# Reading an Antibody Interface on a DUF1652 Domain-Containing Protein

The target is a DUF1652 domain-containing protein from Stutzerimonas.

Target sequence: MPITFKMASAIVETAFTPLSCRCSHDLSSARIRIYDAATGEPRLLVAGIQMSGFGTAKAVSKLIGELRHELTVVSLYTSLHQPSRLNSD

Starting antibody, heavy-chain then light-chain variable domain: VH: EVQLQQSGPELVKPGASVKISCKASGYTFTDDTMNWVKQSHGKSLEWIGDIDPDDGKISYNQKFKARATLTVDKSSSTAYMELRSLTSEDSAVYYCVKGIDVDDIPFTMDVWGTGTTVTVSS VL: DIVMTQSPASLAVSLGQRATISCRASKSLSYGKAILLHWYQQKPGQPPKLLIYLAKNLESGVPVRFSGSGSGTDFTLNIHPVEEEDVATYYCQHSGERPFTFGSGTKLEIK

Structure prediction before any mutation:
């Protein structure tokens, strides 16, 4: 890999501040956890990520974009199915 | 293994131009940026600019912008830096350096080329 | 431009002792949790080599006797224990904004 998983994961882990992000891997695939640092509340968990997604700067950029999109989708789903208490009154 | 092999030393007269080549191997040339750095008197390091080989986007240090031109040839995985209107102050070693930029944020420069010594005669 | 102030200009250290090299930026280099500061080692007659990236991460193959620390504008490279092969000039460099700039270098010698 042109860049190391250590360097790539250090970059990915900065991309979601103020949320916390941790990257890990086994021999064949990677796992990324994004969560609220203060509460530990999980916000996104992605497993089975190909190691090639960490191998270059452009691959890492694409991965970050995909993760940000997934976070938006999860937030939108929650808003659509759990309306504000002010509206419920 | 990532390697950046630069062209050989240049002896040039004042007012002339020099064009330095940097042949990349061991990675996909269009995946990372290419930077150029000047080292004067074996000490001072100055960033000249960078180029993204994928789309040709260039950023220059304003100090060099009027006299430097960065180009790439994707088919040969080669980056070039041309420096024009040379003076004795341009005598230096010039390096190409592979850059890791994510979302247009440059995180580091990880592999340095072999260096090209340019000597501007009087 | 961000000004990098590096000190000392030269440093002589006995074998086995600690070398401490300082780097100060004129502007914070923090980007979220990342610190956009890097250290390079240049041995005589060789190109510079990346030693530490993002202030504290060792590049592959770099011995653990090298360490980086600091935040905001003040950064330190430590070498402990100093060995003969560490004779080199060390440079800090920021990537916080363009143009990227380097410290003036610290030449390490064995006394």
């Amino acid at each position: 890999m042109p860049i190391t998983f250590k360097m790539a994961s250090a970059i990915v882990e900065t991309a979601f501040t103020p949320l916390s992000c941790r990257c890990s891997h086994d021999l064949s695939s990677a796992r990324i956890r994004i969560y609220d640092a203060a509460t530990g509340e999980p916000r996104l968990l992605v497993a089975g990520i190909q190691m090639s997604g960490f191998g270059t700067a452009k691959a890492v950029s694409k991965l970050i974009g995909e993760l940000r999109h997934e976070l938006t989708v999860v937030s939108l789903y929650t808003s659509l199915h759990q309306p504000s208490r002010l509206n419920s009154d | 293994e990532v390697q950046l092999q630069q062209s050989g030393p240049e002896l040039v007269k004042p007012g002339a131009s020099v064009k330095i080549s940097c042949k990349a191997s061991g990675y996909t040339f269009t995946d990372d940026t290419m930077n150029w750095v000047k080292q004067s008197h074996g000490k001072s390091l100055e960033w000249i600019g960078d180029i993204d080989p994928d789309d040709g986007k260039i950023s220059y240090n304003q100090k060099f912008k009027a006299r430097a031109t960065l180009t790439v040839d994707k088919s040969s995985s080669t980056a070039y830096m041309e420096l024009r209107s040379l003076t004795s102050e341009d005598s230096a070693v010039y390096y190409c350096v592979k850059g890791i930029d994510v979302d247009d944020i440059p995180f580091t420069m990880d592999v340095w080329g072999t260096g090209t010594t340019v000597t501007v005669s009087s | 431009d961000i000004v990098m102030t590096q000190s000392p200009a030269s440093l002589a250290v006995s074998l086995g002792q600690r070398a401490t090299i300082s780097c100060r930026a004129s502007k914070s280099l923090s980007y979220g949790k990342a610190i956009l500061l890097h250290w390079y080692q240049q041995k005589p007659g060789q190109p510079p080599k990346l030693l530490i990236y993002l202030a504290k991460n060792l590049e592959s193959g770099v011995p653990v006797r090298f360490s980086g620390s600091g935040s905001g504008t003040d950064f330190t490279l430590n070498i402990h224990p100093v060995e003969e092969e560490d004779v080199a000039t060390y440079y800090c460099q920021h990537s916080g904004e363009r143009p990227f700039t380097f410290g003036s270098g610290t030449k390490l010698e064995i006394k």

Every structure, contact and effect on binding described here comes from a structure prediction model, not from a laboratory test.

## CDR-H3 and CDR-H1 over the target's helices

Rank heavy-chain Val102 to Asp against the working design, at first the starting antibody: which should bind the target more strongly? Val102 (numbering runs sequentially along each chain) sits in CDR-H3 and packs against target Ile11, Ala57, Val60 and Ser61.

Result: The working design is predicted to bind far more strongly, and it stays unchanged. The model finds no reliable position for the variant. A likely reason is that Asp brings a negative charge into a largely nonpolar site.

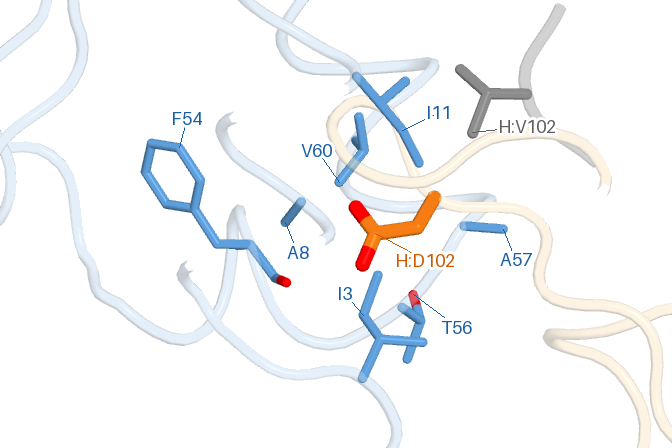
Heavy-chain Val102 to Asp, old side chain gray and new one orange, laid onto the earlier pose beside target Ile11, Ala57 and Val60 in blue. Throughout, dashed lines are the polar contacts of just the one model drawn; the text goes by what most predictions agree on, which may be fewer bonds.

Might the heavy-chain Asp31 to His variant be expected to bind the target more poorly? Asp31, in CDR-H1, packs against target Thr56.

Result: No; predicted binding is about the same, and the working design keeps Asp31. His31 hydrogen-bonds to Thr56 and also reaches target Lys58, while neighboring heavy-chain Asp32 gains a hydrogen bond to the backbone of Ala57. These extra polar contacts bring no predicted gain, perhaps because they lie at a tolerant edge.

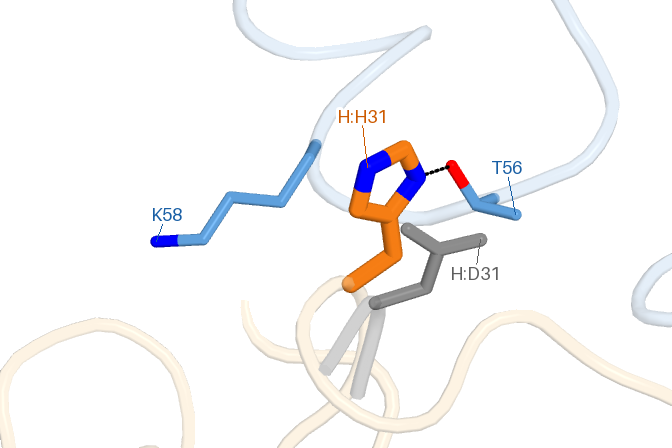
Heavy-chain Asp31 to His, with target Thr56 and Lys58.

## CDR-L1 beside the target's Thr14

Could light-chain Ala34 to Leu cost the binder some of its grip on the target? Ala34 is a small CDR-L1 residue resting against target Thr14.

Result: Yes, the grip is predicted to loosen, and Ala34 stays. The variant's pose is too uncertain to show what Leu34 touches. The larger side chain may simply lack room.

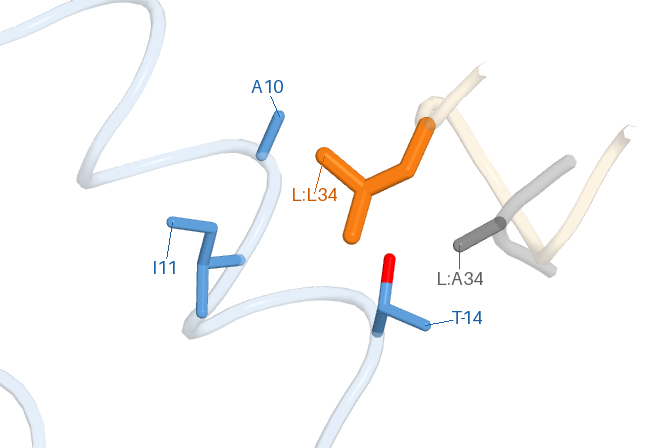
Light-chain Ala34 to Leu, with target Ala10, Ile11 and Thr14.

## CDR-H3 near Ser61, and the residues around it

Does combining heavy-chain Asp31 to Gln, Ile100 to Met and Asp103 to Ser improve binding, or is it a liability? Asp31 packs against target Thr56. In CDR-H3, Ile100 packs against target Ile3 and Met7, and Asp103 hydrogen-bonds to Ser61.

Result: It's a liability, and a large one by prediction; none of the three changes is kept. With no dependable pose, the contacts offer no explanation, and the loss cannot be assigned to any single change.

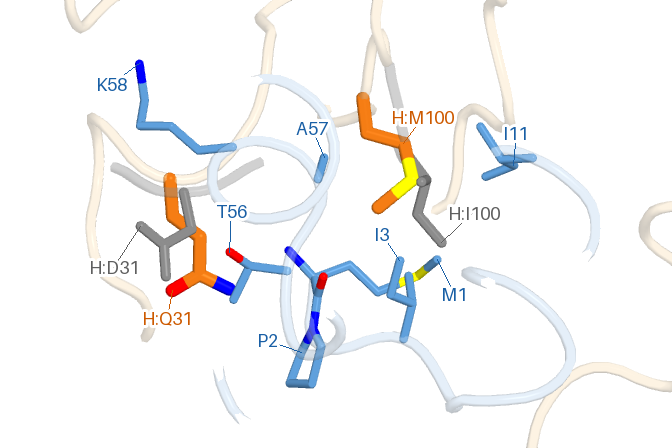
Heavy-chain Ile100 to Met and Asp31 to Gln, with target Ile3, Thr56, Ala57 and Lys58 among the residues drawn.

Rank heavy-chain Asp103 to Leu against the working design: which should bind the target more strongly? Asp103 hydrogen-bonds to target Ser61.

Result: The variant is predicted to be stronger, so the working design now carries Leu103. Its backbone hydrogen-bonds to Ser61, and its side chain packs against Ser61 and Ile64. The gain probably reflects a nonpolar side chain meeting nonpolar Ile64.

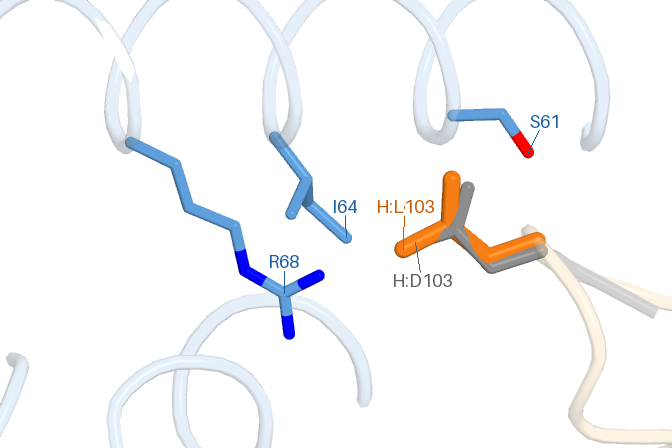
Heavy-chain Asp103 to Leu, with target Ser61, Ile64 and Arg68.

Might a variant with heavy-chain Asp54 to Gly, heavy-chain Asp110 to Glu and light-chain Tyr53 to Ile be expected to bind the target more poorly? Asp54, in CDR-H2, packs against target Lys58. Asp110, late in CDR-H3, only grazes Pro2. Tyr53, a framework residue, packs against Met7 and hydrogen-bonds to its backbone.

Result: Yes, much poorer binding is expected, and the working design stands. No trustworthy pose emerges. Ile cannot replace the hydrogen bond from Tyr53's side chain, which may contribute, but the three changes are not separated.

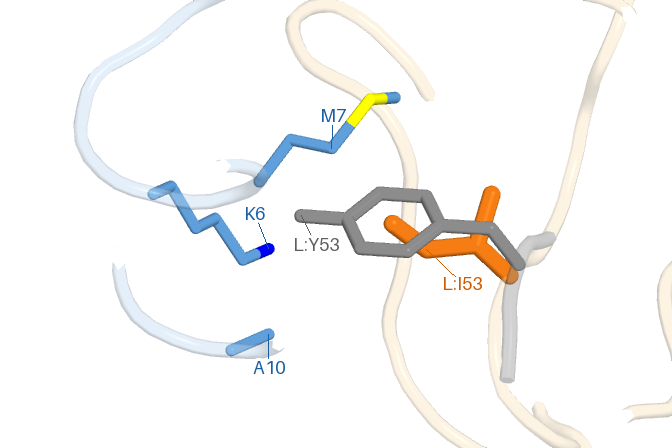
Light-chain Tyr53 to Ile, laid onto the earlier pose beside target Lys6, Met7 and Ala10.

Could heavy-chain Leu103 to Phe cost the binder some of its grip on the target? Leu103 packs against target Ser61 and Ile64, and its backbone hydrogen-bonds to Ser61.

Result: Yes, the grip is predicted to loosen, and Leu103 stays. Phe103 makes the same listed contacts, so they do not explain the loss. Its bulkier ring may fit less comfortably.

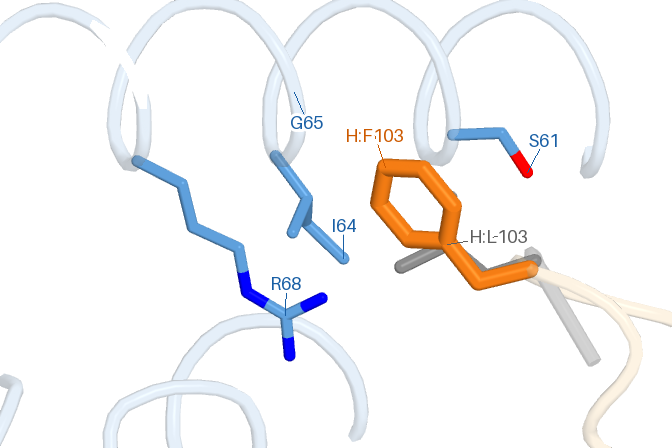
Heavy-chain Leu103 to Phe, with target Ser61, Ile64, Gly65 and Arg68.

## CDR-H1, CDR-H2 and the light-chain framework

Does the combination of heavy-chain Tyr27 to Phe, heavy-chain Asp54 to Ser and light-chain Tyr53 to Lys improve binding, or is it a liability? Tyr27, in CDR-H1, makes slight contact with target Pro2. Asp54 packs against Lys58, and Tyr53 packs against Met7 while hydrogen-bonding to its backbone.

Result: It's a liability, with a large predicted loss, and nothing is carried forward. The model gives no firm pose. Lys would put a positive charge near target Lys6, which could hurt, though the other changes may share the blame.

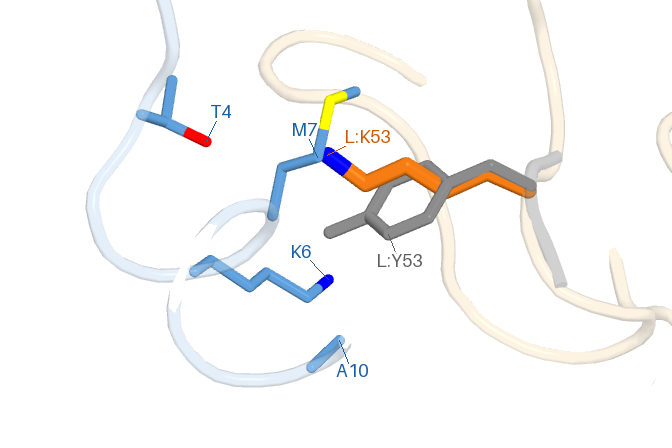
Light-chain Tyr53 to Lys, laid onto the earlier pose beside target Thr4, Lys6, Met7 and Ala10.

## The far side of CDR-H3 and CDR-L1

Rank heavy-chain Pro106 to Phe against the working design: which should bind the target more strongly? Pro106 lies in CDR-H3 and has no steady contact with the target.

Result: The variant is predicted to be stronger, and Phe106 joins the working design. It packs against target Ile11, taking over from neighboring Phe107, which loses that contact. The backbones of heavy-chain Thr30 and Asp31 gain hydrogen bonds to Lys58, and that of light-chain Lys33 gains one to Thr17. A large nonpolar ring probably suits Ile11.

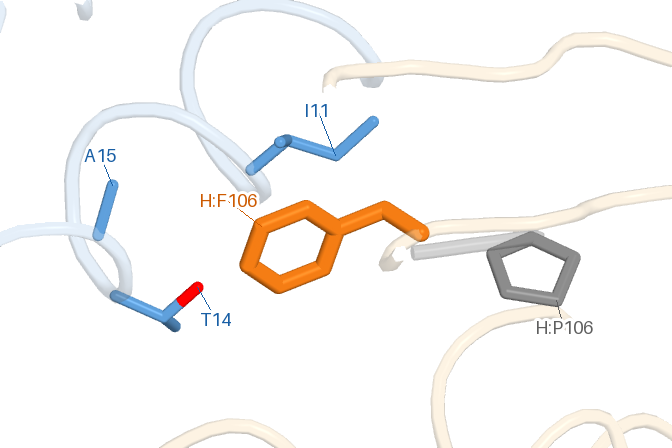
Heavy-chain Pro106 to Phe, with target Ile11, Thr14 and Ala15.

Might the light-chain Ala34 to Val variant be expected to bind the target more poorly? Ala34 still rests against target Thr14.

Result: Yes, much poorer binding is expected, and Ala34 stays. The pose shifts: Val34 packs against Ala10 instead, and light-chain Lys33 gives up its hydrogen bonds to Thr17 and Ser20 for a salt bridge with Glu13. Even modest added bulk seems to disturb this site.

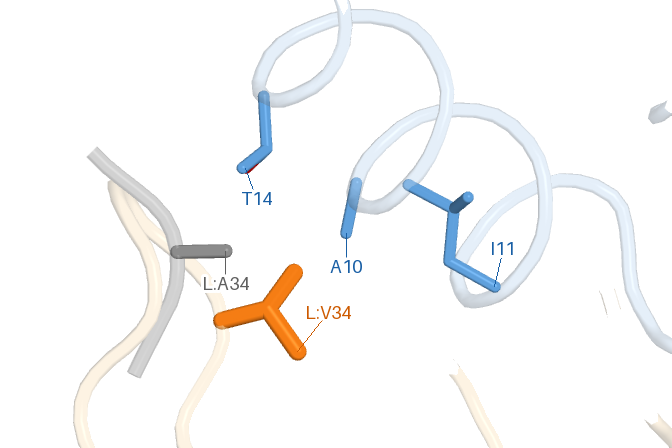
Light-chain Ala34 to Val, with target Ala10, Ile11 and Thr14.

Could heavy-chain Asp101 to Asn, heavy-chain Val102 to Leu and light-chain Leu58 to Tyr together cost the binder some of its grip on the target? Asp101 lightly touches target Ala57 and Ser61. Val102 packs against Ile11, Ala57, Val60 and Ser61. Leu58, in CDR-L2, hydrogen-bonds to Lys6 through its backbone.

Result: Yes, the grip is predicted to loosen greatly, and the working design is unchanged. No pose is clear enough to explain why. Leu102 remains nonpolar, so polarity there is not the answer, and the changes cannot be told apart.

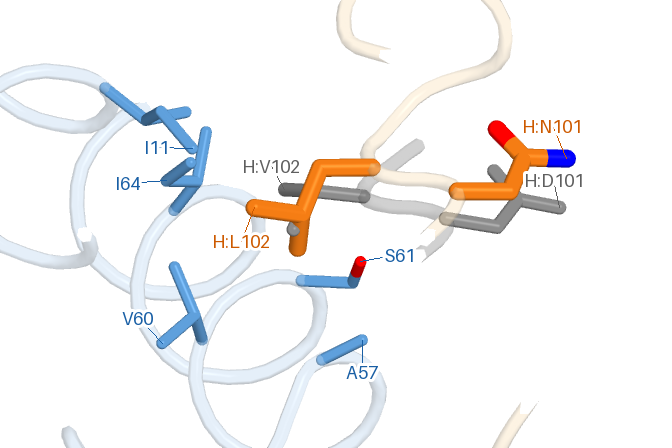
Heavy-chain Val102 to Leu and Asp101 to Asn, with target Ile11, Ala57, Val60, Ser61 and Ile64.

Does light-chain Ala34 to Tyr improve binding, or is it a liability? Ala34 is the small residue against target Thr14.

Result: It's a liability, with a large predicted loss, and Ala34 remains. Tyr34 packs against both Glu13 and Thr14, yet light-chain Lys33 loses its hydrogen bonds to Thr17 and Ser20. The big ring may displace its neighbor.

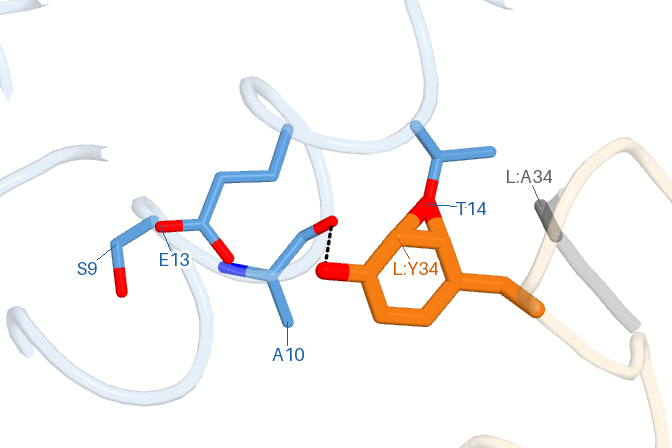
Light-chain Ala34 to Tyr, with target Ser9, Ala10, Glu13 and Thr14.

## Around the target's Met7 and Lys58

Rank the combination of heavy-chain Tyr27 to Pro, light-chain Tyr53 to His and light-chain Leu58 to Tyr against the working design: which should bind the target more strongly? Tyr27 now has no steady target contact. Tyr53 packs against Met7 and hydrogen-bonds to its backbone, and Leu58's backbone hydrogen-bonds to Lys6.

Result: The working design is predicted to bind far more strongly and is retained. The variant has no settled pose, so neither the cause nor the responsible change can be identified.

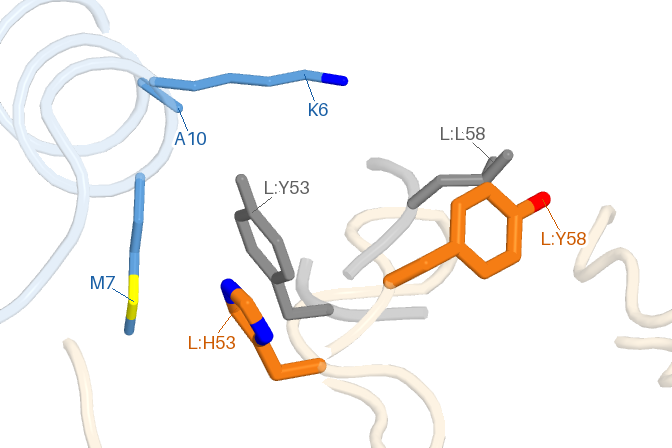
Light-chain Tyr53 to His and Leu58 to Tyr, with target Lys6, Met7 and Ala10.

Might a variant with heavy-chain Asp54 to Glu, heavy-chain Ile100 to Leu and light-chain Ala34 to Asn be expected to bind the target more poorly? Asp54 packs against target Lys58, Ile100 against Ile3 and Met7, and Ala34 against Thr14.

Result: Yes, poorer binding is expected, and all three original residues stay. Glu54 forms a salt bridge with Lys58, Leu100 adds contact with Ala57, and Asn34 hydrogen-bonds to Thr14 and the backbone of Ala10. Elsewhere, light-chain Tyr53 loses its hydrogen bond to Met7, and the backbones of heavy-chain Asp31 and light-chain Lys33 lose theirs to Lys58 and Thr17. Those losses may outweigh the gains.

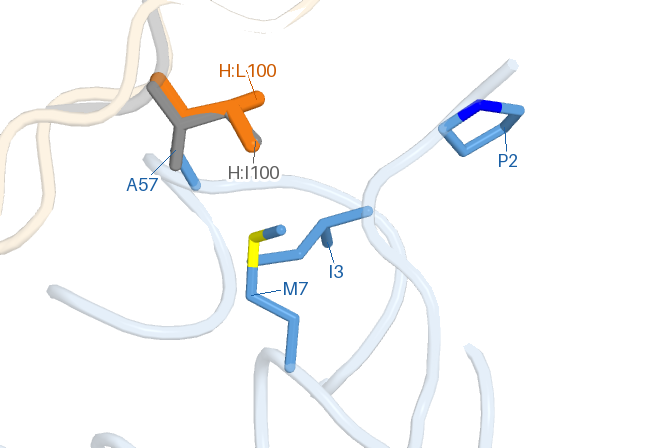
Heavy-chain Ile100 to Leu, with target Pro2, Ile3, Met7 and Ala57.

## CDR-H3 from end to end, with its light-chain neighbors

Could heavy-chain Asp101 to Lys, Ile105 to Phe and Thr108 to Leu together cost the binder some of its grip on the target? All three lie in CDR-H3. Asp101 lightly touches target Ala57 and Ser61, Ile105 has no steady contact, and Thr108 packs against Met7.

Result: No, the grip is predicted to tighten, and all three changes enter the working design. Phe105 packs against Ile11, Ala15 and Ile64, Leu108 keeps Met7, and Lys101 still touches only lightly. Contacts to Lys58 rearrange: heavy-chain Asp54 gains a salt bridge as Asp52 loses one. The new nonpolar contacts of Phe105 may help, but the changes are not tested separately.

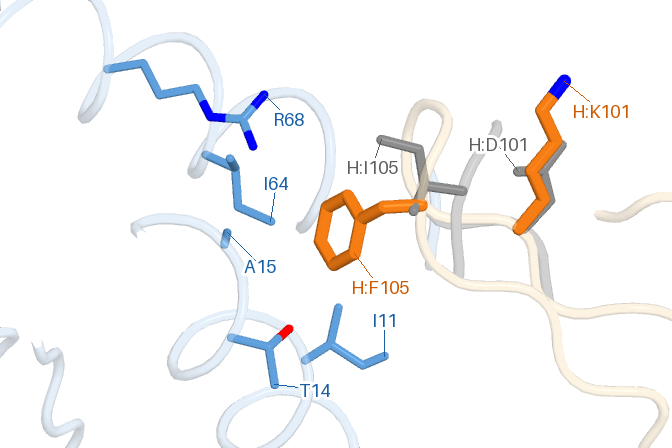
Heavy-chain Ile105 to Phe and Asp101 to Lys, with target Ile11, Thr14, Ala15, Ile64 and Arg68.

Does combining heavy-chain Asp32 to Val, heavy-chain Ile100 to Lys and light-chain Lys33 to Asp improve binding, or is it a liability? Asp32 makes minor contact with target Ala57, Ile100 packs against Ile3 and Met7, and Lys33 lightly touches Ser20.

Result: It's a liability, with a large predicted loss, and the working design holds. No reliable pose is available. Placing charged Lys100 against nonpolar Ile3 and Met7 is one plausible problem among three changes.

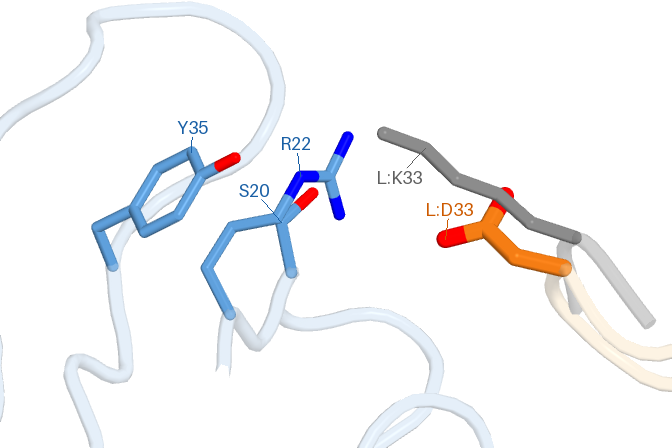
Light-chain Lys33 to Asp, laid onto the earlier pose beside target Ser20, Arg22 and Tyr35.

Rank heavy-chain Val102 to Gly, light-chain Leu58 to Glu and light-chain Ser60 to Asp, taken together, against the working design: which should bind the target more strongly? Val102 packs against target Ile11, Ala57, Val60 and Ser61. In CDR-L2, Leu58 and Ser60 lightly touch Lys6 and Thr4.

Result: The working design is predicted to bind far more strongly and remains as it was. Glu58 gains a salt bridge with Lys6, and Asp60 packs against Thr4, but Gly102 barely meets Ile11. Losing Val102's nonpolar side chain may cost more than the new polar contacts return, though the changes are not isolated.

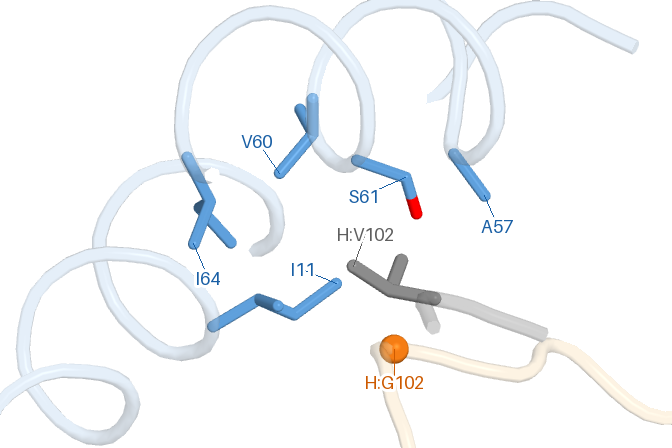
Heavy-chain Val102 to Gly, with target Ile11, Ala57, Val60, Ser61 and Ile64.

## The whole interface

The overall best is the working design carrying heavy-chain Lys101, Leu103, Phe105, Phe106 and Leu108. It is predicted to bind far more strongly than the starting antibody.

Final antibody, heavy-chain then light-chain variable domain: VH: EVQLQQSGPELVKPGASVKISCKASGYTFTDDTMNWVKQSHGKSLEWIGDIDPDDGKISYNQKFKARATLTVDKSSSTAYMELRSLTSEDSAVYYCVKGIKVLDFFFLMDVWGTGTTVTVSS VL: DIVMTQSPASLAVSLGQRATISCRASKSLSYGKAILLHWYQQKPGQPPKLLIYLAKNLESGVPVRFSGSGSGTDFTLNIHPVEEEDVATYYCQHSGERPFTFGSGTKLEIK

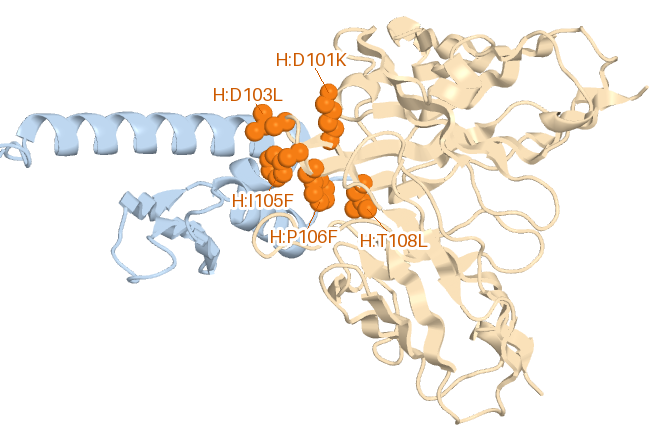
The whole final complex, target pale blue and binder pale orange, with side chains that differ from the start as orange spheres.

## What this target wants from a binder

The predictions favor a nonpolar CDR-H3 laid over the target's helices. At heavy-chain 102, Val meets Ile11, Ala57 and Val60; Asp alone is strongly disfavored, while Leu and Gly fail only in combinations. Position 103 favors Leu over both Asp and the bulkier Phe. Phe106 helps by itself, whereas Phe105 and Leu108 arrive together with Lys101, so their separate worth is unknown. Ile100 is best kept against Ile3 and Met7, though its replacements are tested only in company.

On the light-chain, position 34 should stay small: Leu, Val and Tyr each weaken predicted binding, and Asn does no better within a combination. Tyr53 is worth keeping beside Met7, but no variant isolates it. The same caution applies to heavy-chain Asp54, whose negative charge suits Lys58.

What the predictions advise against is charge in the nonpolar center, added bulk beside Thr14, and counting contacts as proof of strength: several variants gain contacts and are still predicted to bind worse.